# Tuning a minibinder against UPF0178 protein SYNTR_0995

The target is UPF0178 protein SYNTR_0995, from Bacillota.

Target sequence: MKILVDADACPVKNLIEEIAENYQLLVVLVCNSHHIINSNYSKVMIVDDKSQSADIAILNNTNKGDIVITNDYGLAAVALGKGAFTINFSGVQYDLKTIDYLLMQRYVKQKARQSGQKVSGPKKRSDKNNIKFKSKLIKLIEENVNIT

Starting binder: NKIKKKLKKFFKFLLKMAEKGKFDLKAFDKAFAKILKPIKKSKDLSESTKNRLKFILDFFKAIIKNYPLSKEDLIRLIKLFSERAKDIVEADQ

Structure prediction before any mutation:
Amino acid sequence: MKILVDADACPVKNLIEEIAENYQLLVVLVCNSHHIINSNYSKVMIVDDKSQSADIAILNNTNKGDIVITNDYGLAAVALGKGAFTINFSGVQYDLKTIDYLLMQRYVKQKARQSGQKVSGPKKRSDKNNIKFKSKLIKLIEENVNIT
Amino acid sequence: NKIKKKLKKFFKFLLKMAEKGKFDLKAFDKAFAKILKPIKKSKDLSESTKNRLKFILDFFKAIIKNYPLSKEDLIRLIKLFSERAKDIVEADQ
Repeated sequence: MKILVDADACPVKNLIEEIAENYQLLVVLVCNSHHIINSNYSKVMIVDDKSQSADIAILNNTNKGDIVITNDYGLAAVALGKGAFTINFSGVQYDLKTIDYLLMQRYVKQKARQSGQKVSGPKKRSDKNNIKFKSKLIKLIEENVNIT
Repeated sequence: NKIKKKLKKFFKFLLKMAEKGKFDLKAFDKAFAKILKPIKKSKDLSESTKNRLKFILDFFKAIIKNYPLSKEDLIRLIKLFSERAKDIVEADQ
């Protein structure tokens, strides 16, 4: 098991690395050439700015039983098809049921805004969001890898 | 259920085309247009179920057209979305 991260806008990079180090898991951080990331723990894979370069690199390096961390629903769906586990930066584990629900929520919000109704925007990230993500990632690792 | 049968035929057609290594995007587009009309016109499905089917099928189409898929990836995705579409119809209320 290794962890692959769509790292260009990842607010939880340090948290992922802290958790992965505790479980002795490899982390691959994929970022573009305009958002270079340094890490003492992770493998950093730098890709071109071209559309989907990060997605291609993640998918080409994703095996069955790996964890892919991304907010991109398309990348998550392809990774699920490969037999990987997928989680977003808010601690929501993907399956097509959750993707289906999230797509419907986006549609409902868009229609409400077009009608002039007030819709709550995304909240600023907090310590509670980080705790939710940490708890979910740890649970996902422990359920799907022999650590002991 | 008419829509469940039509969805099964649609995904079976795509799966056969993918397994032969001859996945034709023009044939896909024609089949995709043919499945959306009966879903929209269905009297047997709730509006919520029709909307869920439309969104998941549009998302499937977007993946096929925008992501680099190996033959094996394409086959896995067809099976995955086939099961999800079946579950959506079966959960109709």

All structures and binding changes described here come from computational prediction, and none has been measured.

## 1. F55N

For F55N, the model expects binding to rise. In the starting binder, F55 projects from helix 3 and rests against target M104 and Y107. The smaller asparagine only grazes those residues and L103, but new contacts form elsewhere: binder N51 reaches target Y107, and binder I88 reaches target D100. Giving up an aromatic contact usually costs something, so my reading is that the ring was keeping the binder from settling against this target helix. F55N is carried forward in the new incumbent.

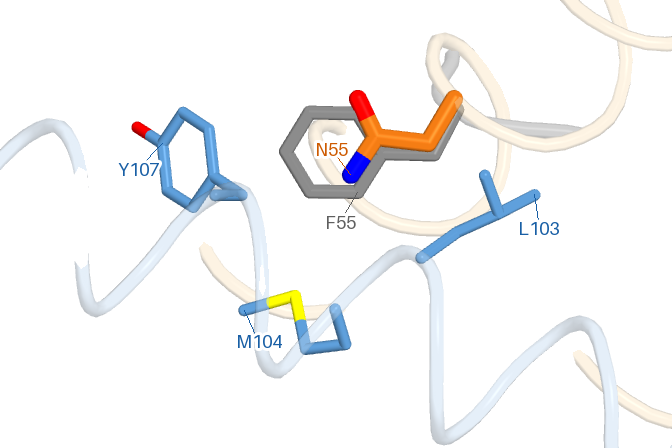
F55N beside target L103, M104 and Y107, with the old side chain in gray, the new one in orange and target residues in blue. Only one of the repeated predictions is pictured each time, with dashes for its possible hydrogen bonds; the discussion ignores those that don't recur across predictions.

## 2. R84G

Bearing R84G, the binder is predicted to hold the target much less strongly. R84, on binder helix 4, lies along target L96 and K97 and forms a salt bridge with D100. Glycine keeps only a faint contact with L96, and binder L77 also comes away from target G81. Arginine probably suits this spot because it offers both an aliphatic stem and a positive tip. Glycine has neither and tends to loosen a helix as well. The incumbent keeps R84.

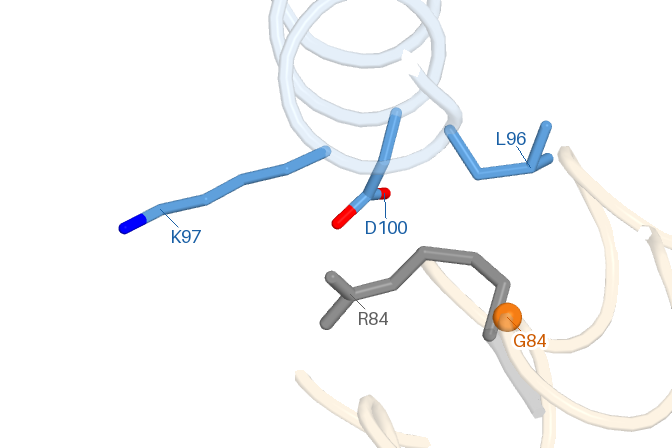
R84G with target L96, K97 and D100.

## 3. L80I

The modelled interaction of the L80I variant loses a great deal of strength against the incumbent. Binder L80, on helix 4, touches the target's own L80, whereas isoleucine meets target L96 instead. Binder R84 gives up L96 and gains a hydrogen bond to the backbone of target K97, while binder R76 loses its bond to the backbone of target K82. The two side chains are equally large, so shape is the likely issue: branching next to the backbone may disturb how helix 4 sits. Leucine stays.

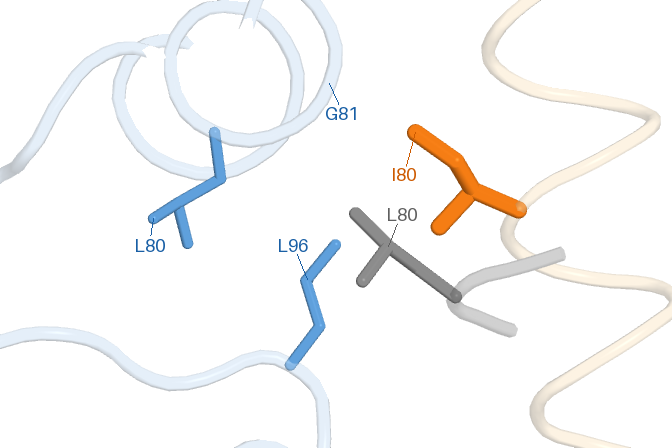
Binder mutation L80I with target L80, G81 and L96.

## 4. I56V

With I56V introduced, the predicted affinity falls. Binder I56, on helix 3, leans against target D100, and valine does too. What disappears is the contact between binder I88 and that same aspartate. The extra methyl group of isoleucine may help hold helices 3 and 4 in position around D100, though that is an inference from a small structural change. The mutation is dropped.

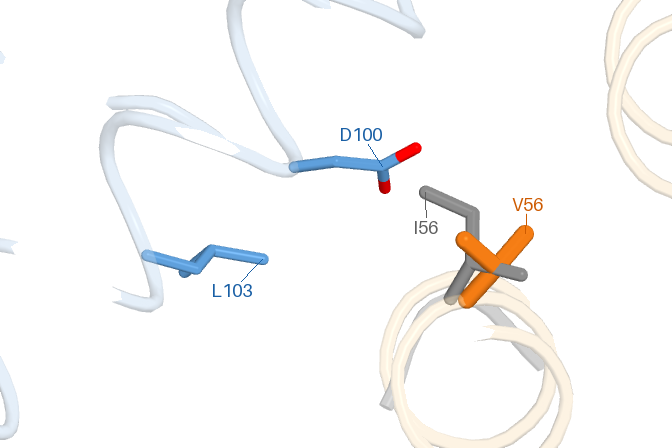
Binder mutation I56V with target D100 and L103.

## 5. I88Y

For I88Y, the model expects binding to fall sharply. I88 sits late in binder helix 4 and touches target D100. With tyrosine there, the model cannot place the binder on the target reliably, so there are no new contacts to interpret. A large ring may simply not fit where the compact isoleucine does. The incumbent is unchanged.

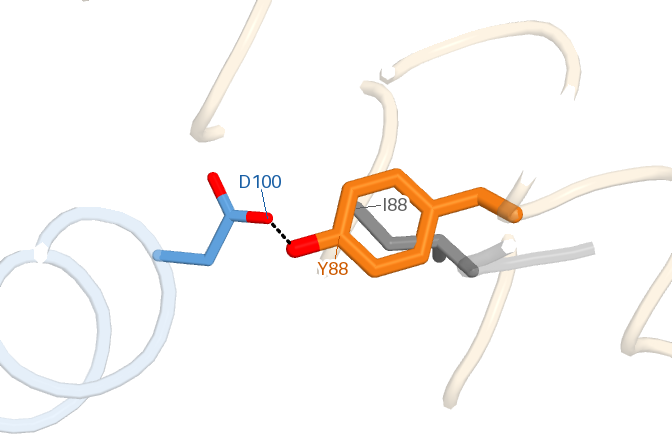
I88Y with target D100.

## 6. I88K

Carrying I88K, the binder is expected to bind far less strongly. A lysine replacing the isoleucine beside target D100 could in principle make a salt bridge, but again no trustworthy arrangement of the complex emerges. Binder R84 already pairs with that aspartate, so another positive charge may add little while sacrificing hydrophobic packing. I88 is retained.

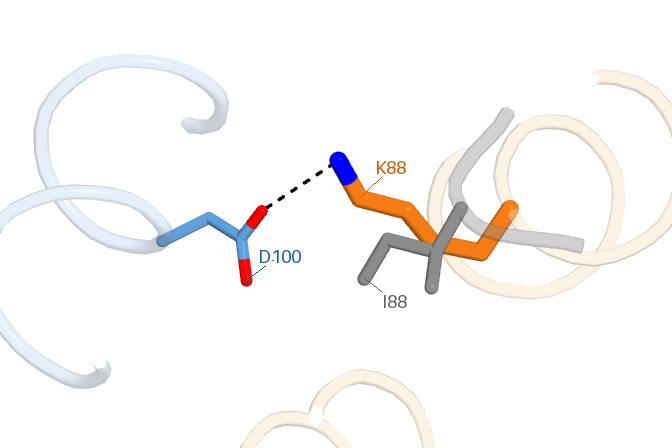
I88K with target D100.

## 7. R76N

The predicted interaction of the R76N variant gains strength over the incumbent. R76, on binder helix 4, touches target G81 and hydrogen-bonds to the backbone of K82, but it also brings its positive charge close to target K64. Asparagine stays against G81 and hydrogen-bonds to that residue's backbone instead, while binder L77 loses its touch on G81. The gain plausibly comes from removing the repulsion while keeping a backbone hydrogen bond. The incumbent becomes F55N/R76N.

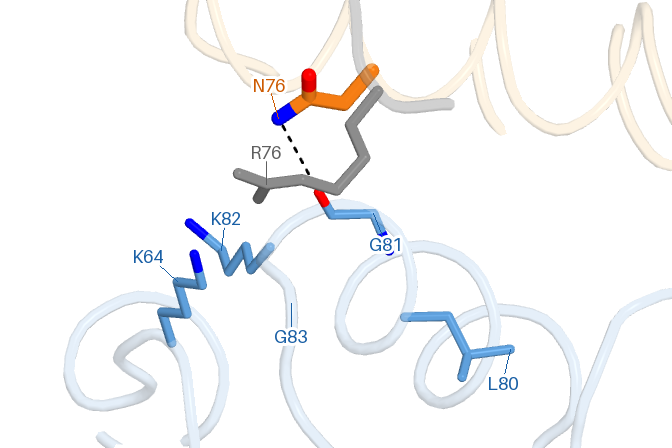
R76N with target K64, L80, G81, K82 and G83.

## 8. I88R

With I88R introduced, the computed affinity drops steeply. The isoleucine's contact with target D100 gives way, as with tyrosine and lysine, to a complex too uncertain to read. Those replacements are all longer and more polar than isoleucine, which suggests that the position needs a compact hydrophobic group even though it faces an acid. The incumbent stands.

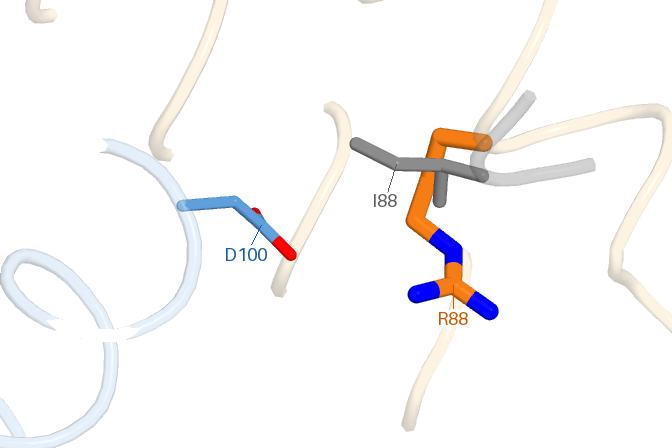
I88R with target D100.

## 9. F81M

For F81M, the model expects weaker binding. The ring of binder F81, on helix 4, rests on target L96, whereas methionine only brushes L96 and A77. The effects travel: binder I56 leaves target D100, and binder Y67 loses its packing against target L75 and V78. The rigid ring seems to brace the wider interface in a way that a flexible chain does not. F81 stays.

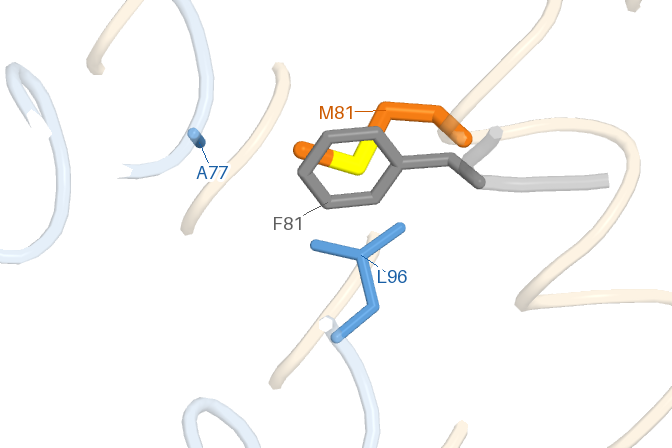
F81M with target A77 and L96.

## 10. S48Y

Bearing S48Y, the binder is predicted to bind the target more strongly. S48, on helix 3, makes no consistent contact with the target, but tyrosine is long enough to lie against target M104. Its neighbours engage too, with binder R52 now touching M104 and binder N51 hydrogen-bonding to target Y107. Aromatic rings pair well with methionine, and this one probably anchors an end of the interface that serine left unused. The incumbent is now S48Y/F55N/R76N.

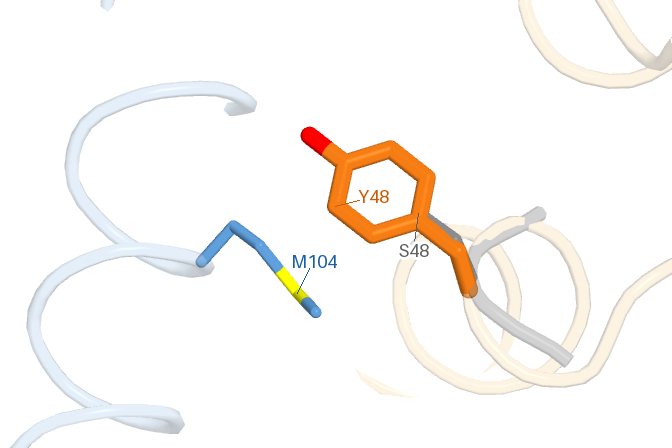
S48Y with target M104.

## 11. I56Q

The modelled interaction of the I56Q variant is far weaker than the incumbent's. Like the binder's isoleucine, glutamine touches target D100, and it forms no hydrogen bond there to reward its polarity. Binder R52 loses target M104 and binder I88 loses D100, while binder L80 picks up target L96. Valine also cost the I88 contact, so I infer that isoleucine's size and hydrophobicity together support the surrounding side chains. The mutation is not kept.

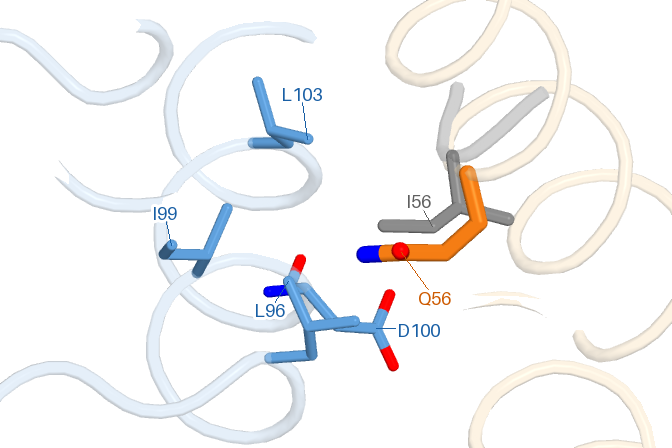
Binder mutation I56Q with target L96, I99, D100 and L103.

## 12. F59W

With F59W introduced, the predicted affinity falls a long way. Binder F59, on helix 3, nestles in a largely hydrophobic pocket formed by target Y73, G74, A77, I99 and L103. Tryptophan retains those partners except G74. On helix 4, binder L77 and L80 gain target A77 and L96 respectively, but binder N51 loses M104 and Y107, hydrogen bond included. The larger ring appears to tilt the binder and lift part of helix 3 off the target. Phenylalanine remains.

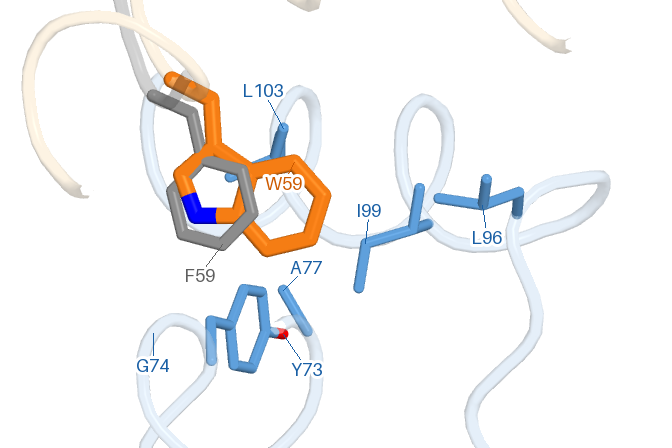
F59W with target Y73, G74, A77, L96, I99 and L103.

## 13. R52L

For R52L, the model expects a large loss of binding. R52, on binder helix 3, makes a salt bridge with target D100 and lies against M104. Leucine touches both but cannot pair with the charge, and binder N51 again lets go of M104 and Y107. New contacts from binder L80 to target L96 and binder F81 to target A77 do not compensate. The salt bridge probably helps pin this stretch of helix in place, and the incumbent keeps it.

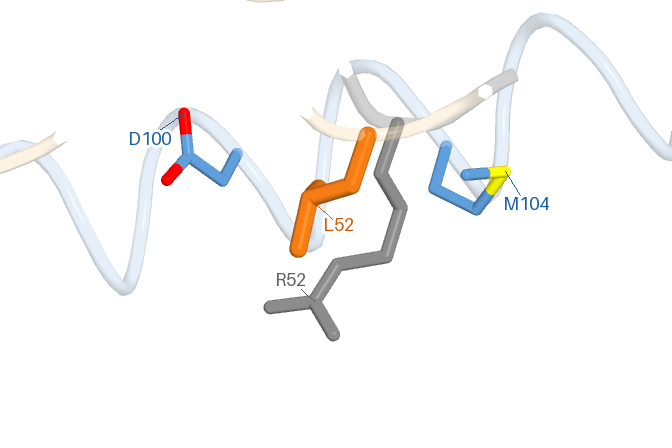
R52L with target D100 and M104.

## 14. D73S

Bearing D73S, the binder is predicted to bind with about the same strength. D73, early in helix 4, touches target K82 and forms a salt bridge with it, while serine only skims G81 and K82. Binder Y67 loses its hydrogen bond to target D72, and binder L77 and L80 gain target G81 and L96 respectively. Either these changes offset one another or this salt bridge is worth little, as is common on protein surfaces. With no clear gain, D73 stays.

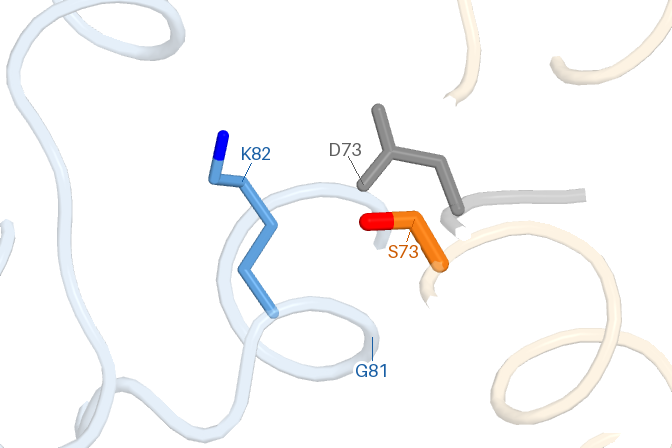
D73S with target G81 and K82.

## 15. Y67H

The computed interaction of the Y67H variant loses strength against the incumbent. Y67, in the loop between binder helices 3 and 4, contacts target Q52, D55, L59, G74, L75 and V78, and hydrogen-bonds to D55, D72 and the backbone of L75. Histidine keeps only G74 and D55, including the hydrogen bond to the latter. Binder L80 gains target L96 and binder F81 gains target A77, but the shorter ring apparently cannot span this mixed polar and hydrophobic site. Tyrosine is retained.

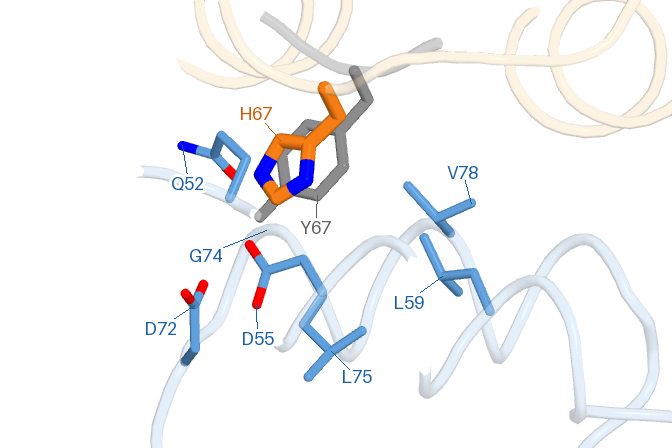
Y67H with target Q52, D55, L59, D72, G74, L75 and V78.

## 16. L80F

With L80F introduced, the modelled affinity falls sharply. Phenylalanine preserves the binder leucine's contact with target L80 and adds L96, yet binder N51, on the other helix, loses its hydrogen bond to target Y107. These contacts hardly explain so large a loss. Taken with L80I, the result suggests that the position depends on leucine's particular shape. The incumbent is unchanged.

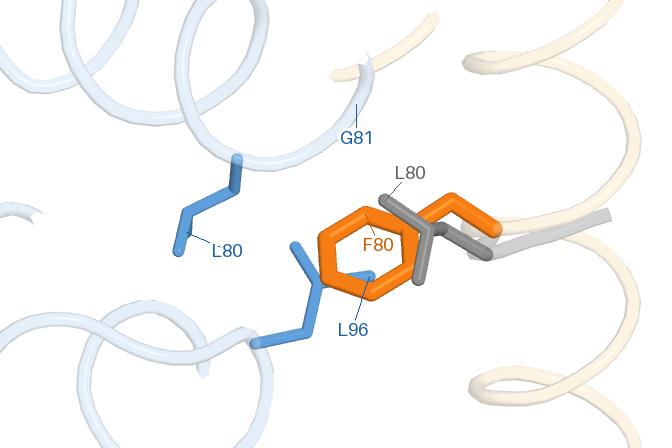
Binder mutation L80F with target L80, G81 and L96.

## The final design

The best design is S48Y/F55N/R76N. Its predicted binding is far stronger than that of the starting binder, and its interface is modelled with confidence.

Final binder: NKIKKKLKKFFKFLLKMAEKGKFDLKAFDKAFAKILKPIKKSKDLSEYTKNRLKNILDFFKAIIKNYPLSKEDLINLIKLFSERAKDIVEADQ

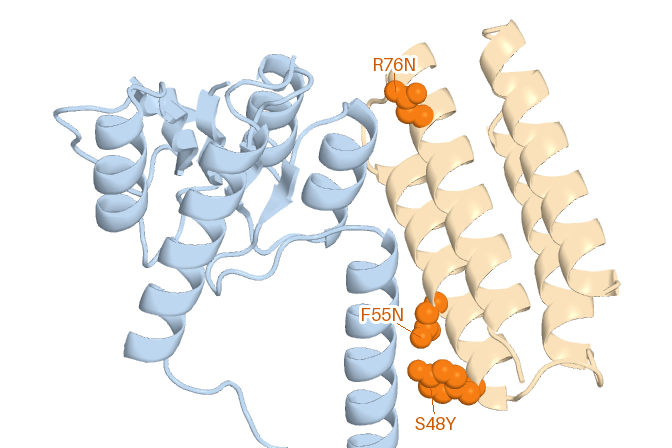
The whole final complex, with the target in pale blue, the binder in pale orange and the side chains that differ from the start as orange spheres.

## What this target wants

The predictions favor a closely fitted hydrophobic center: binder F59 in the pocket around target Y73, A77, I99 and L103, binder F81 on target L96, and binder L80 against target L80. In the loop, they favor tyrosine at binder position 67, which combines packing with hydrogen bonds to target D55, D72 and the L75 backbone. Around target D100, they favor arginines at binder positions 52 and 84 for the salt bridges, and isoleucines at 56 and 88 for packing.

The predicted gains lie toward the edges. They come from a tyrosine at binder position 48 to reach target M104, a small polar residue at 55, with binder N51 engaging target Y107, and a neutral hydrogen-bond donor at 76 for the backbone of target G81. Binder position 73 tolerates losing its charge.

The predictions argue against a positive charge near target K64, against phenylalanine at binder position 55, and against long polar side chains at 56 or 88. They also discourage enlarging or reshaping the central hydrophobic residues, where even conservative swaps are expected to weaken binding.